Antibody replacements against a Pseudomonas Ig-like domain

A phenylalanine on one strand of the target, a bacterial Ig-like domain-containing protein from Pseudomonas, stood out in a largely polar site, where both chains of an antibody Fv met it. All structures and binding outcomes here were computed, and none had experimental backing.

Target sequence: MVTSQGDDNMATSTQELKAPKIDEPSEGARVENQVRFKGAGVPGATVQITKVEDQHLVLTTLVLADGTWAGTANENLEGLITVSAFQTLNQNTSPASPHRKFTVK

Starting heavy and light variable domains: VH: EVQLVESGGGLVQPGGSLRLSCAASGLTLSNYAMSWVRQAPGKGLEWVSVFLTSIATVNADSVKGRFTISRDNSKNTLYLQMNSLRAEDTAVYYCARLSYSEKGAVWGQGTTVTVSS VL: DIQMTQSPSSLSASVGDRVTITCRASQSIGDYLNWYQQKPGKAPKLLIYAANKLASGVPSRFSGSGSGTDFTLTISSLQPEDFAIYYCQEAKPKYFRVTFGPGTKVDIK

The two are predicted to dock like this:
């Protein structure tokens, strides 16, 4: 949905793909490996979760028809972890979600 | 011990195409977001493109529609396909893992692209 | 996109001088700002990350300060090898579009 040359994005009501929500792990949680993530997003989108410090990819998963997603980190994590998520649908990539911090024992 | 080595630069006419390569050693590219950053002669650093994942890439507005970033995981190599080149694309092109927090940045040595008649 | 500005665009100073370079972001970026040094013919080198943290191997005469929109790089006692261009960088772009400041050239008198 393109309304005009780049400048009109600010003046036109268009639907932007929103950042996904991370529901688990909860902020400040202490969890064990293998870390499971859960959240919400736009049905049919692909959610990807990265570590904030180096943008290392730790999970790719699909948002189900009910708007939920879940998955297990693709590697063991250790210590204090900060992640952020984004979702992609129809070649549109959302902004990054707020950071989520948790600890892995 | 981490190295990024760019290649594929050269002289090309306006409207032409080039593909830049960035071979990585000591770093598994599929684990990280990777960027191209360019620097025109005598000018500052300009971010060009980032490969987040195979389905999520972002280009600077100045190159959108003309440049495509991609990655071949089996070769541990990042690419920048540059089409419809213009004189203002003349620059040294760096492959980089940019620093986003506590980790150090990793930059290659750069490869030079000259777009001239 | 975040706009980044730097001041001054260039300066000349003597060995031993205290040099201060500023970077301003058009929106708050918290403390997610990096400083780079670039010498002629070389790739940029990270000096400061997270606004005020010194990168490994960087001399202690370099320091960073600030948060939000206004940031400062300080060289406490300028050395001949500090001739370079200094760039700030937004470190955690929400939309993944990285922005560098325009650079500050430091010349030794």
């Amino acid at each position: 949905m393109v309304t005009s040359q780049g400048d009109d994005n600010m003046a036109t009501s268009t639907q932007e793909l929103k950042a996904p929500k991370i529901d688990e792990p909860s902020e400040g949680a202490r969890v064990e490996n293998q870390v499971r993530f859960k959240g919400a997003g736009v049905p049919g989108a692909t959610v990807q979760i990265t570590k904030v410090e180096d943008q290392h990819l730790v999970l790719t998963t699909l948002v189900l028809a009910d708007g939920t997603w879940a998955g297990t980190a693709n590697e063991n994590l250790e210590g204090l972890i900060t992640v952020s998520a984004f979702q992609t649908l129809n070649q549109n990539t959302s902004p990054a979600s707020p950071h989520r911090k948790f600890t892995v024992k | 011990e981490v190295q990024l080595v760019e290649s594929g630069g050269g002289l090309v006419q306006p409207g032409g195409s080039l593909r830049l390569s960035c071979a990585a050693s000591g770093l598994t590219l599929s684990n990280y977001a990777m960027s191209w950053v360019r620097q025109a002669p005598g000018k500052g650093l300009e971010w060009v493109s980032v490969f987040l994942t195979s389905i999520a890439t972002v280009n600077a507005d100045s190159v959108k529609g003309r440049f495509t970033i991609s990655r071949d995981n089996s070769k541990n190599t990042l690419y920048l396909q540059m089409n419809s080149l213009r004189a203002e694309d003349t620059a040294v092109y760096y492959c980089a893992r940019l620093s986003y927090s506590e980790k150090g940045a990793v930059w290659g040595q750069g490869t030079t692209v000259t777009v001239s008649s | 996109d975040i706009q980044m500005t730097q001041s001054p665009s260039s300066l000349s100073a003597s060995v031993g001088d205290r040099v201060t370079i500023t970077c301003r972001a058009s929106q708050s970026i918290g403390d997610y700002l990096n400083w780079y040094q670039q010498k002629p013919g070389k790739a940029p080198k990270l000096l400061i990350y997270a606004a005020n943290k010194l990168a490994s191997g960087v001399p202690s005469r370099f320091s960073g300060s600030g948060s939000g929109t206004d940031f400062t790089l300080t060289i406490s006692s300028l050395q001949p090898e500090d001739f370079a261009i200094y760039y700030c960088q937004e470190a955690k772009p929400k939309y993944f579009r990285v922005t560098f400041g325009p650079g500050t050239k430091v010349d030794i008198k």

Numbering is sequential along each chain; antibody residues are marked heavy or light, and unmarked residues are the target's. The phenylalanine, F86, lay against heavy L52 and light F96. The heavy loops also met Q48 and the stretch from E53 to L57, while the light loops covered P95, A96 and H99. Each mutant was built on the best design so far, called the reference.

1. The mutant with heavy Y32W, T53S and S101P and light Y32N was predicted to bind far less avidly than the reference. Originally, heavy Y32 lay against D54 and H56, heavy T53 hydrogen-bonded to Q48, heavy S101 bonded to the E53 backbone, and light Y32 touched H99. The mutant could not be placed reliably, so its contacts were unknown, and the starting design stayed.

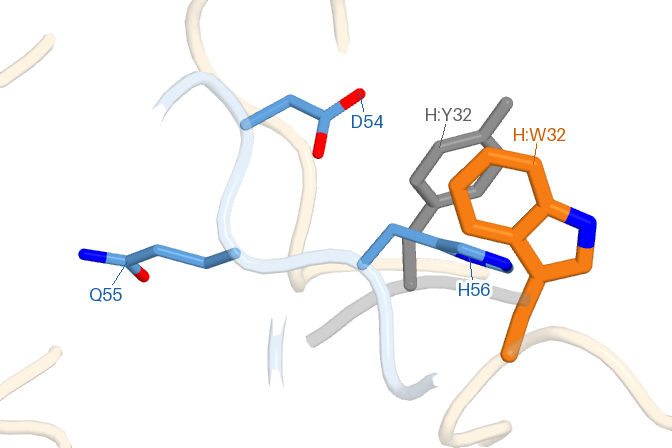
Heavy Y32W is shown near target D54, Q55 and H56, with the old side chain gray, the new one orange and target residues blue. These views use one predicted model apiece and draw its polar contacts as dashes; the text counts only contacts that most of the models share.

2. Carrying heavy N31K, L98F and A105G and light R97K, the binder was predicted to bind far better and became the reference. Heavy K31 kept the asparagine's contact with H56 and backbone bond to L57. Heavy F98 newly grazed D54 and Q55, while the other replacements made no steady contact. Backbone hydrogen bonds appeared from heavy A33 to Q55 and heavy Y100 to E53, although heavy S101 lost its packing against E53. Better seating of the loops may explain the gain, but no single replacement could be credited.

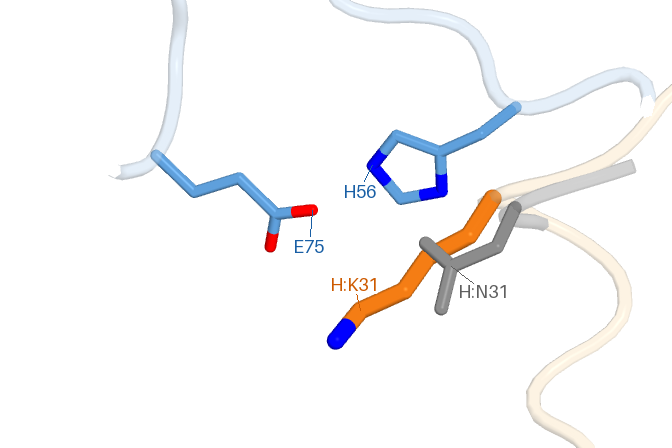
Heavy N31K is shown with target H56 and E75.

3. Heavy I55G and Y100T with light K92S appeared to improve predicted binding and were carried forward. Heavy G55 gave up packing against T46, Q48 and T88, while neighboring heavy S54 gained a bond from its backbone to Q48 and contact with F86, perhaps because glycine let the loop settle. Heavy T100 lost the ring's contacts with V52 and E53 but kept the backbone bond. Light S92 hydrogen-bonded to H99, where lysine had only packed. Heavy T53 and A56 stopped packing against Q48 and T93, respectively.

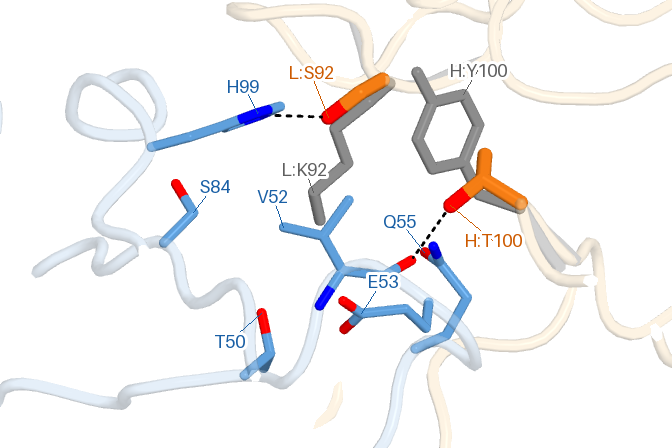
Heavy Y100T and light K92S are shown with target V52, E53 and H99.

4. The heavy Y32F, S54A, S99R and S101L mutant was expected to bind far less avidly and was dropped. Every replacement removed a hydroxyl, including that of heavy S99, which had bonded to the E53 backbone. No dependable complex emerged. Arginine might seem suited to this acidic loop, but it may have been too long for the serine's place.

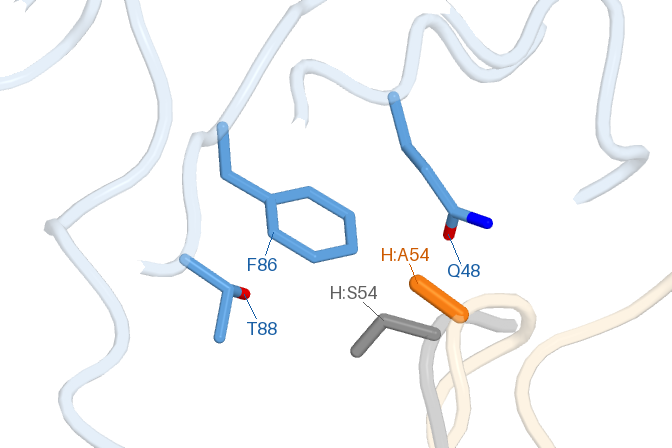
Heavy S54A is overlaid on the reference pose near target Q48, F86 and T88.

5. Carrying heavy K103S and light Y32L and A91Y, the binder was predicted to bind far worse, and the reference stood. Light L32 still touched H99 but lost the tyrosine's hydrogen bond to it and its contact with V52, which light Y91 now reached. Hydrogen bonds from heavy R97 to the D54 backbone and from light S92 to H99 also disappeared. Heavy position 103 had no steady contact before or after, so any effect there was presumably indirect.

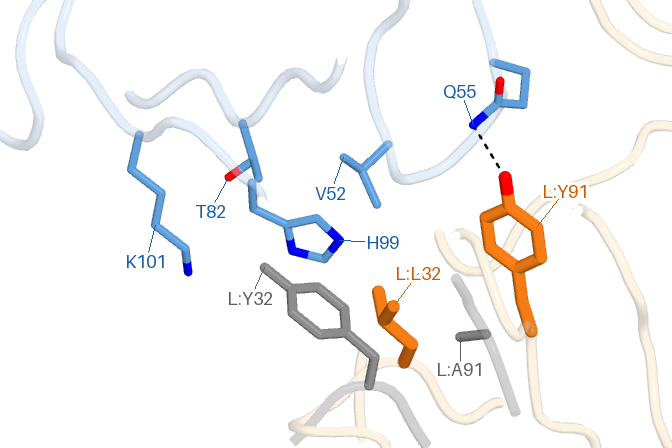
Light Y32L and A91Y are shown with target V52 and H99.

6. Heavy K31G, F98A and S99A with light K94A appeared to impair modelled binding severely and were discarded. Heavy K31 and light K94 had rested against H56 and P95 while pairing backbones with L57 and A96. Backbone bonds can survive a shorter side chain, yet no credible arrangement was found. Lost packing or the missing heavy S99 hydroxyl may have contributed.

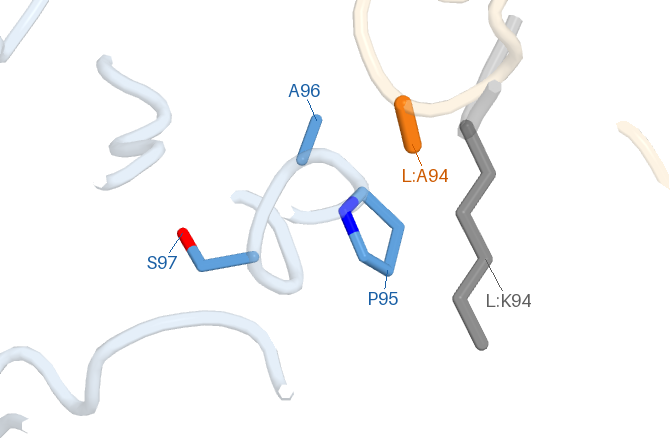
Light K94A is overlaid on the reference pose near target P95, A96 and S97.

7. The mutant with heavy Y32N and S101N and light Y95S and F96S was predicted to bind far less avidly and was set aside. Light Y95 had leaned on P95, and light F96 on F86, P95 and A96. Serines would probably cover this nonpolar patch poorly, although the mutant's position was too uncertain to show it.

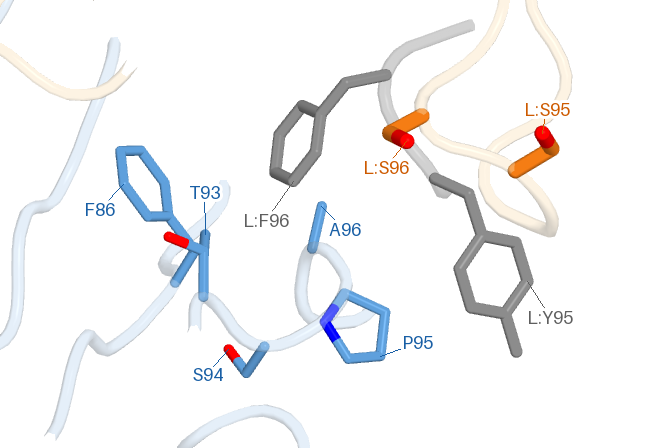
Light F96S and Y95S are overlaid on the reference pose near target F86, P95 and A96.

8. Carrying heavy T53L and S99L and light Y95F and F96H, the binder was computed to bind far worse and was not kept. The leucines could not supply the side-chain hydrogen bonds previously made to Q48 and E53, and histidine offered F86 a smaller, more polar ring. Without a trustworthy structure, these explanations remained inferences.

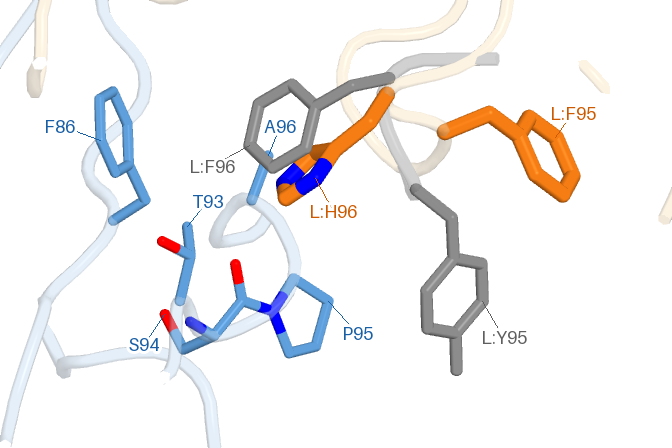
Light F96H and Y95F are overlaid on the reference pose near target F86, P95 and A96.

9. Heavy Y32Q, T53I and T100K with light Y32T appeared to weaken predicted binding greatly, leaving the reference unchanged. They removed the rings lying against D54 and H56 on the heavy side and V52 and H99 on the light side. Heavy I53 kept threonine's branching but had no hydroxyl for Q48. New contacts could not be assigned.

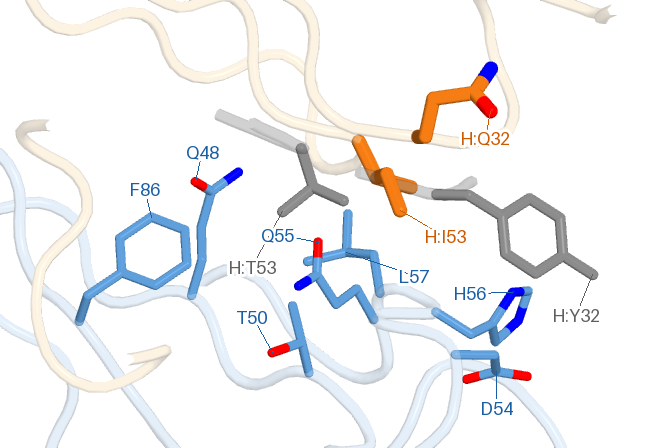
Heavy T53I and Y32Q are shown with target Q48, D54, H56 and L57.

10. The mutant with heavy K31L, A33Q and S54L and light Y95F was expected to bind far less avidly and was rejected. Heavy A33 and S54 had brought their backbones within bonding distance of Q55 and Q48. Larger side chains may have obstructed that close approach, though no convincing complex was available to check.

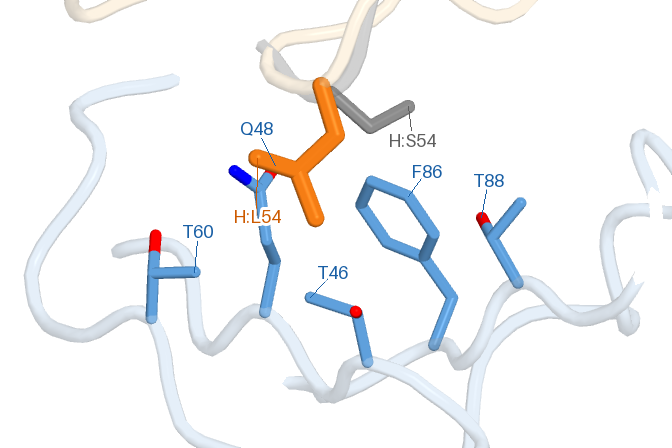
Heavy S54L is overlaid on the reference pose near target Q48, F86 and T88.

11. Carrying heavy A33L, T53V and S54G and light F96L, the binder was modelled as binding far worse and went no further. Its placement was unresolved. Heavy L33 added bulk beside Q55, heavy V53 had a methyl in place of the hydroxyl that met Q48, and heavy G54 and light L96 offered F86 less surface. Any of these could have hurt.

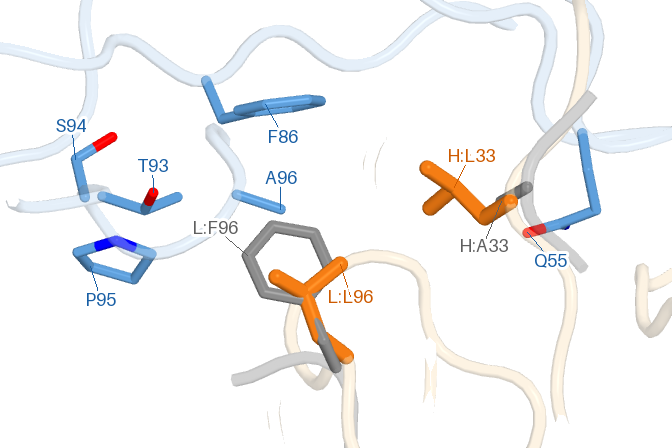
Light F96L and heavy A33L are overlaid on the reference pose near target Q55, F86 and P95.

12. Heavy K31N, Y32T and F98V with light S92L appeared to impair computed binding sharply and were dropped. No reliable binding mode remained. Asparagine at heavy position 31 had earlier made the same contacts as lysine, so likelier causes were the lost rings near D54 or the lost light S92 bond to H99.

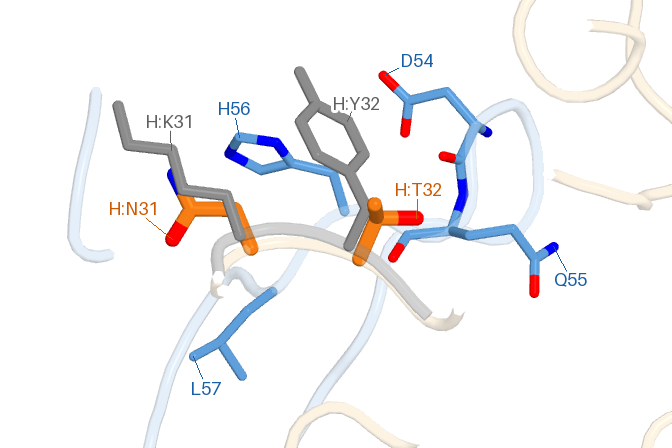
Heavy K31N and Y32T are overlaid on the reference pose near target D54, H56 and L57.

13. The mutant with heavy Y32N, T53A and S54T and light Y32E was predicted to bind far less avidly, so the reference held. Both tyrosine rings were again removed, and heavy A53 lacked the side chain that had bonded to Q48 and touched L57. The modelled complex was too doubtful to separate these effects.

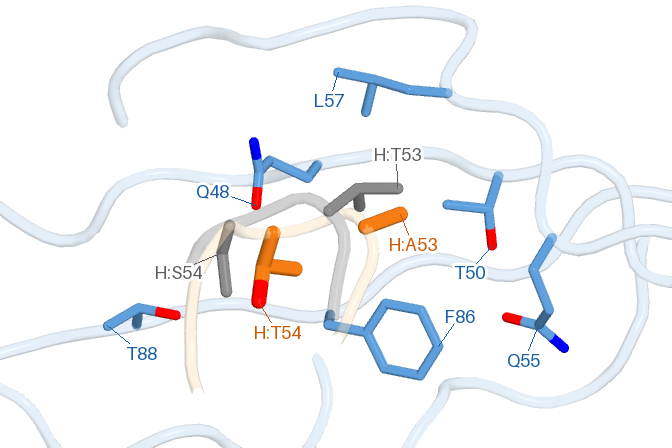
Heavy T53A and S54T are shown with target Q48, L57 and F86.

14. Carrying heavy E102P and light Y32L, A91Y and P93S, the binder was predicted to bind better and became the reference. Light L32 kept contact with H99 but not V52, and the hydrogen bonds to H99 from light positions 32 and 92 vanished. The other replacements made no steady contact, while heavy T53 gained packing against T50. These contacts did not readily explain the gain. Mutant 5 had shared light Y32L and A91Y, so the accompanying replacements evidently mattered. Perhaps heavy E102P stiffened its loop or removed an unfavorable charge near the acidic E53 and D54.

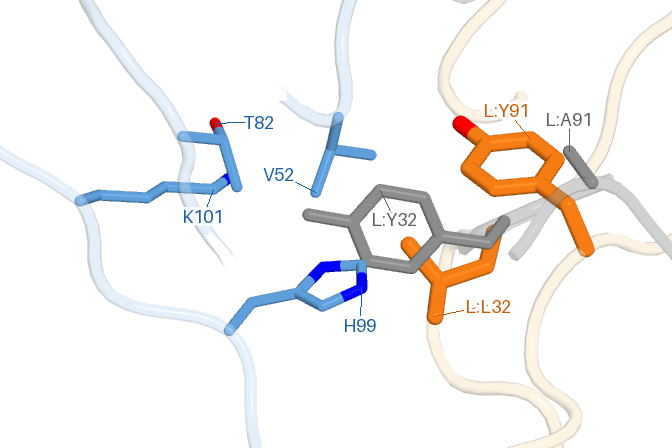
Light Y32L and A91Y are shown with target V52, T82, H99 and K101.

15. Heavy Y32S, A56L and S99D appeared to impair predicted binding severely and were not retained. Heavy Y32 had covered D54, Q55 and H56, heavy A56 had touched T93, and heavy S99 had bonded to the E53 backbone. The mutant found no well-defined position. The missing ring, crowding at T93 and repulsion between aspartate and the acidic loop were all plausible causes.

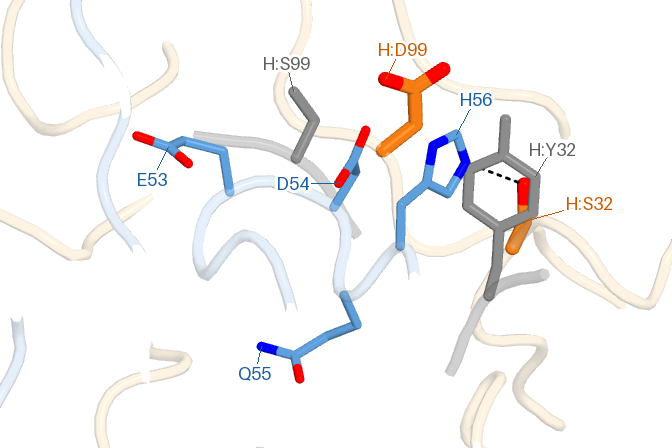
Heavy Y32S and S99D are shown with target E53, D54, Q55 and H56.

Mutant 14 was the best overall, with a confidently modelled interface and far better predicted binding than the start. It combined heavy N31K, I55G, L98F, Y100T, E102P and A105G with light Y32L, A91Y, K92S, P93S and R97K.

Final sequence: VH: EVQLVESGGGLVQPGGSLRLSCAASGLTLSKYAMSWVRQAPGKGLEWVSVFLTSGATVNADSVKGRFTISRDNSKNTLYLQMNSLRAEDTAVYYCARFSTSPKGGVWGQGTTVTVSS VL: DIQMTQSPSSLSASVGDRVTITCRASQSIGDLLNWYQQKPGKAPKLLIYAANKLASGVPSRFSGSGSGTDFTLTISSLQPEDFAIYYCQEYSSKYFKVTFGPGTKVDIK

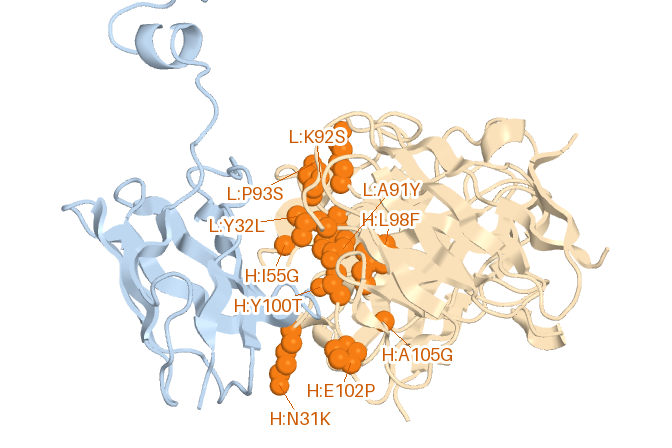
The final complex is shown with the target pale blue, the binder pale orange and side chains that differ from the start as orange spheres.

Because replacements always came in groups, preferences at single positions remained inferences. The predictions favored backbone pairing of heavy positions 31, 33 and 100 with L57, Q55 and E53, and of light K94 with A96. Around these, they favored tyrosine at heavy 32 against D54 to H56, small hydroxyl side chains at heavy 53 and 99 for Q48 and the E53 backbone, and compact residues at heavy 33, 54 and 55. The nonpolar F86 and P95 patch suited heavy L52 and the rings of light Y95 and F96, whereas hydrogen bonds to H99 were dispensable in one setting. The predictions disfavored combinations that stripped those rings or hydroxyls, or added bulk where the backbone approached the target.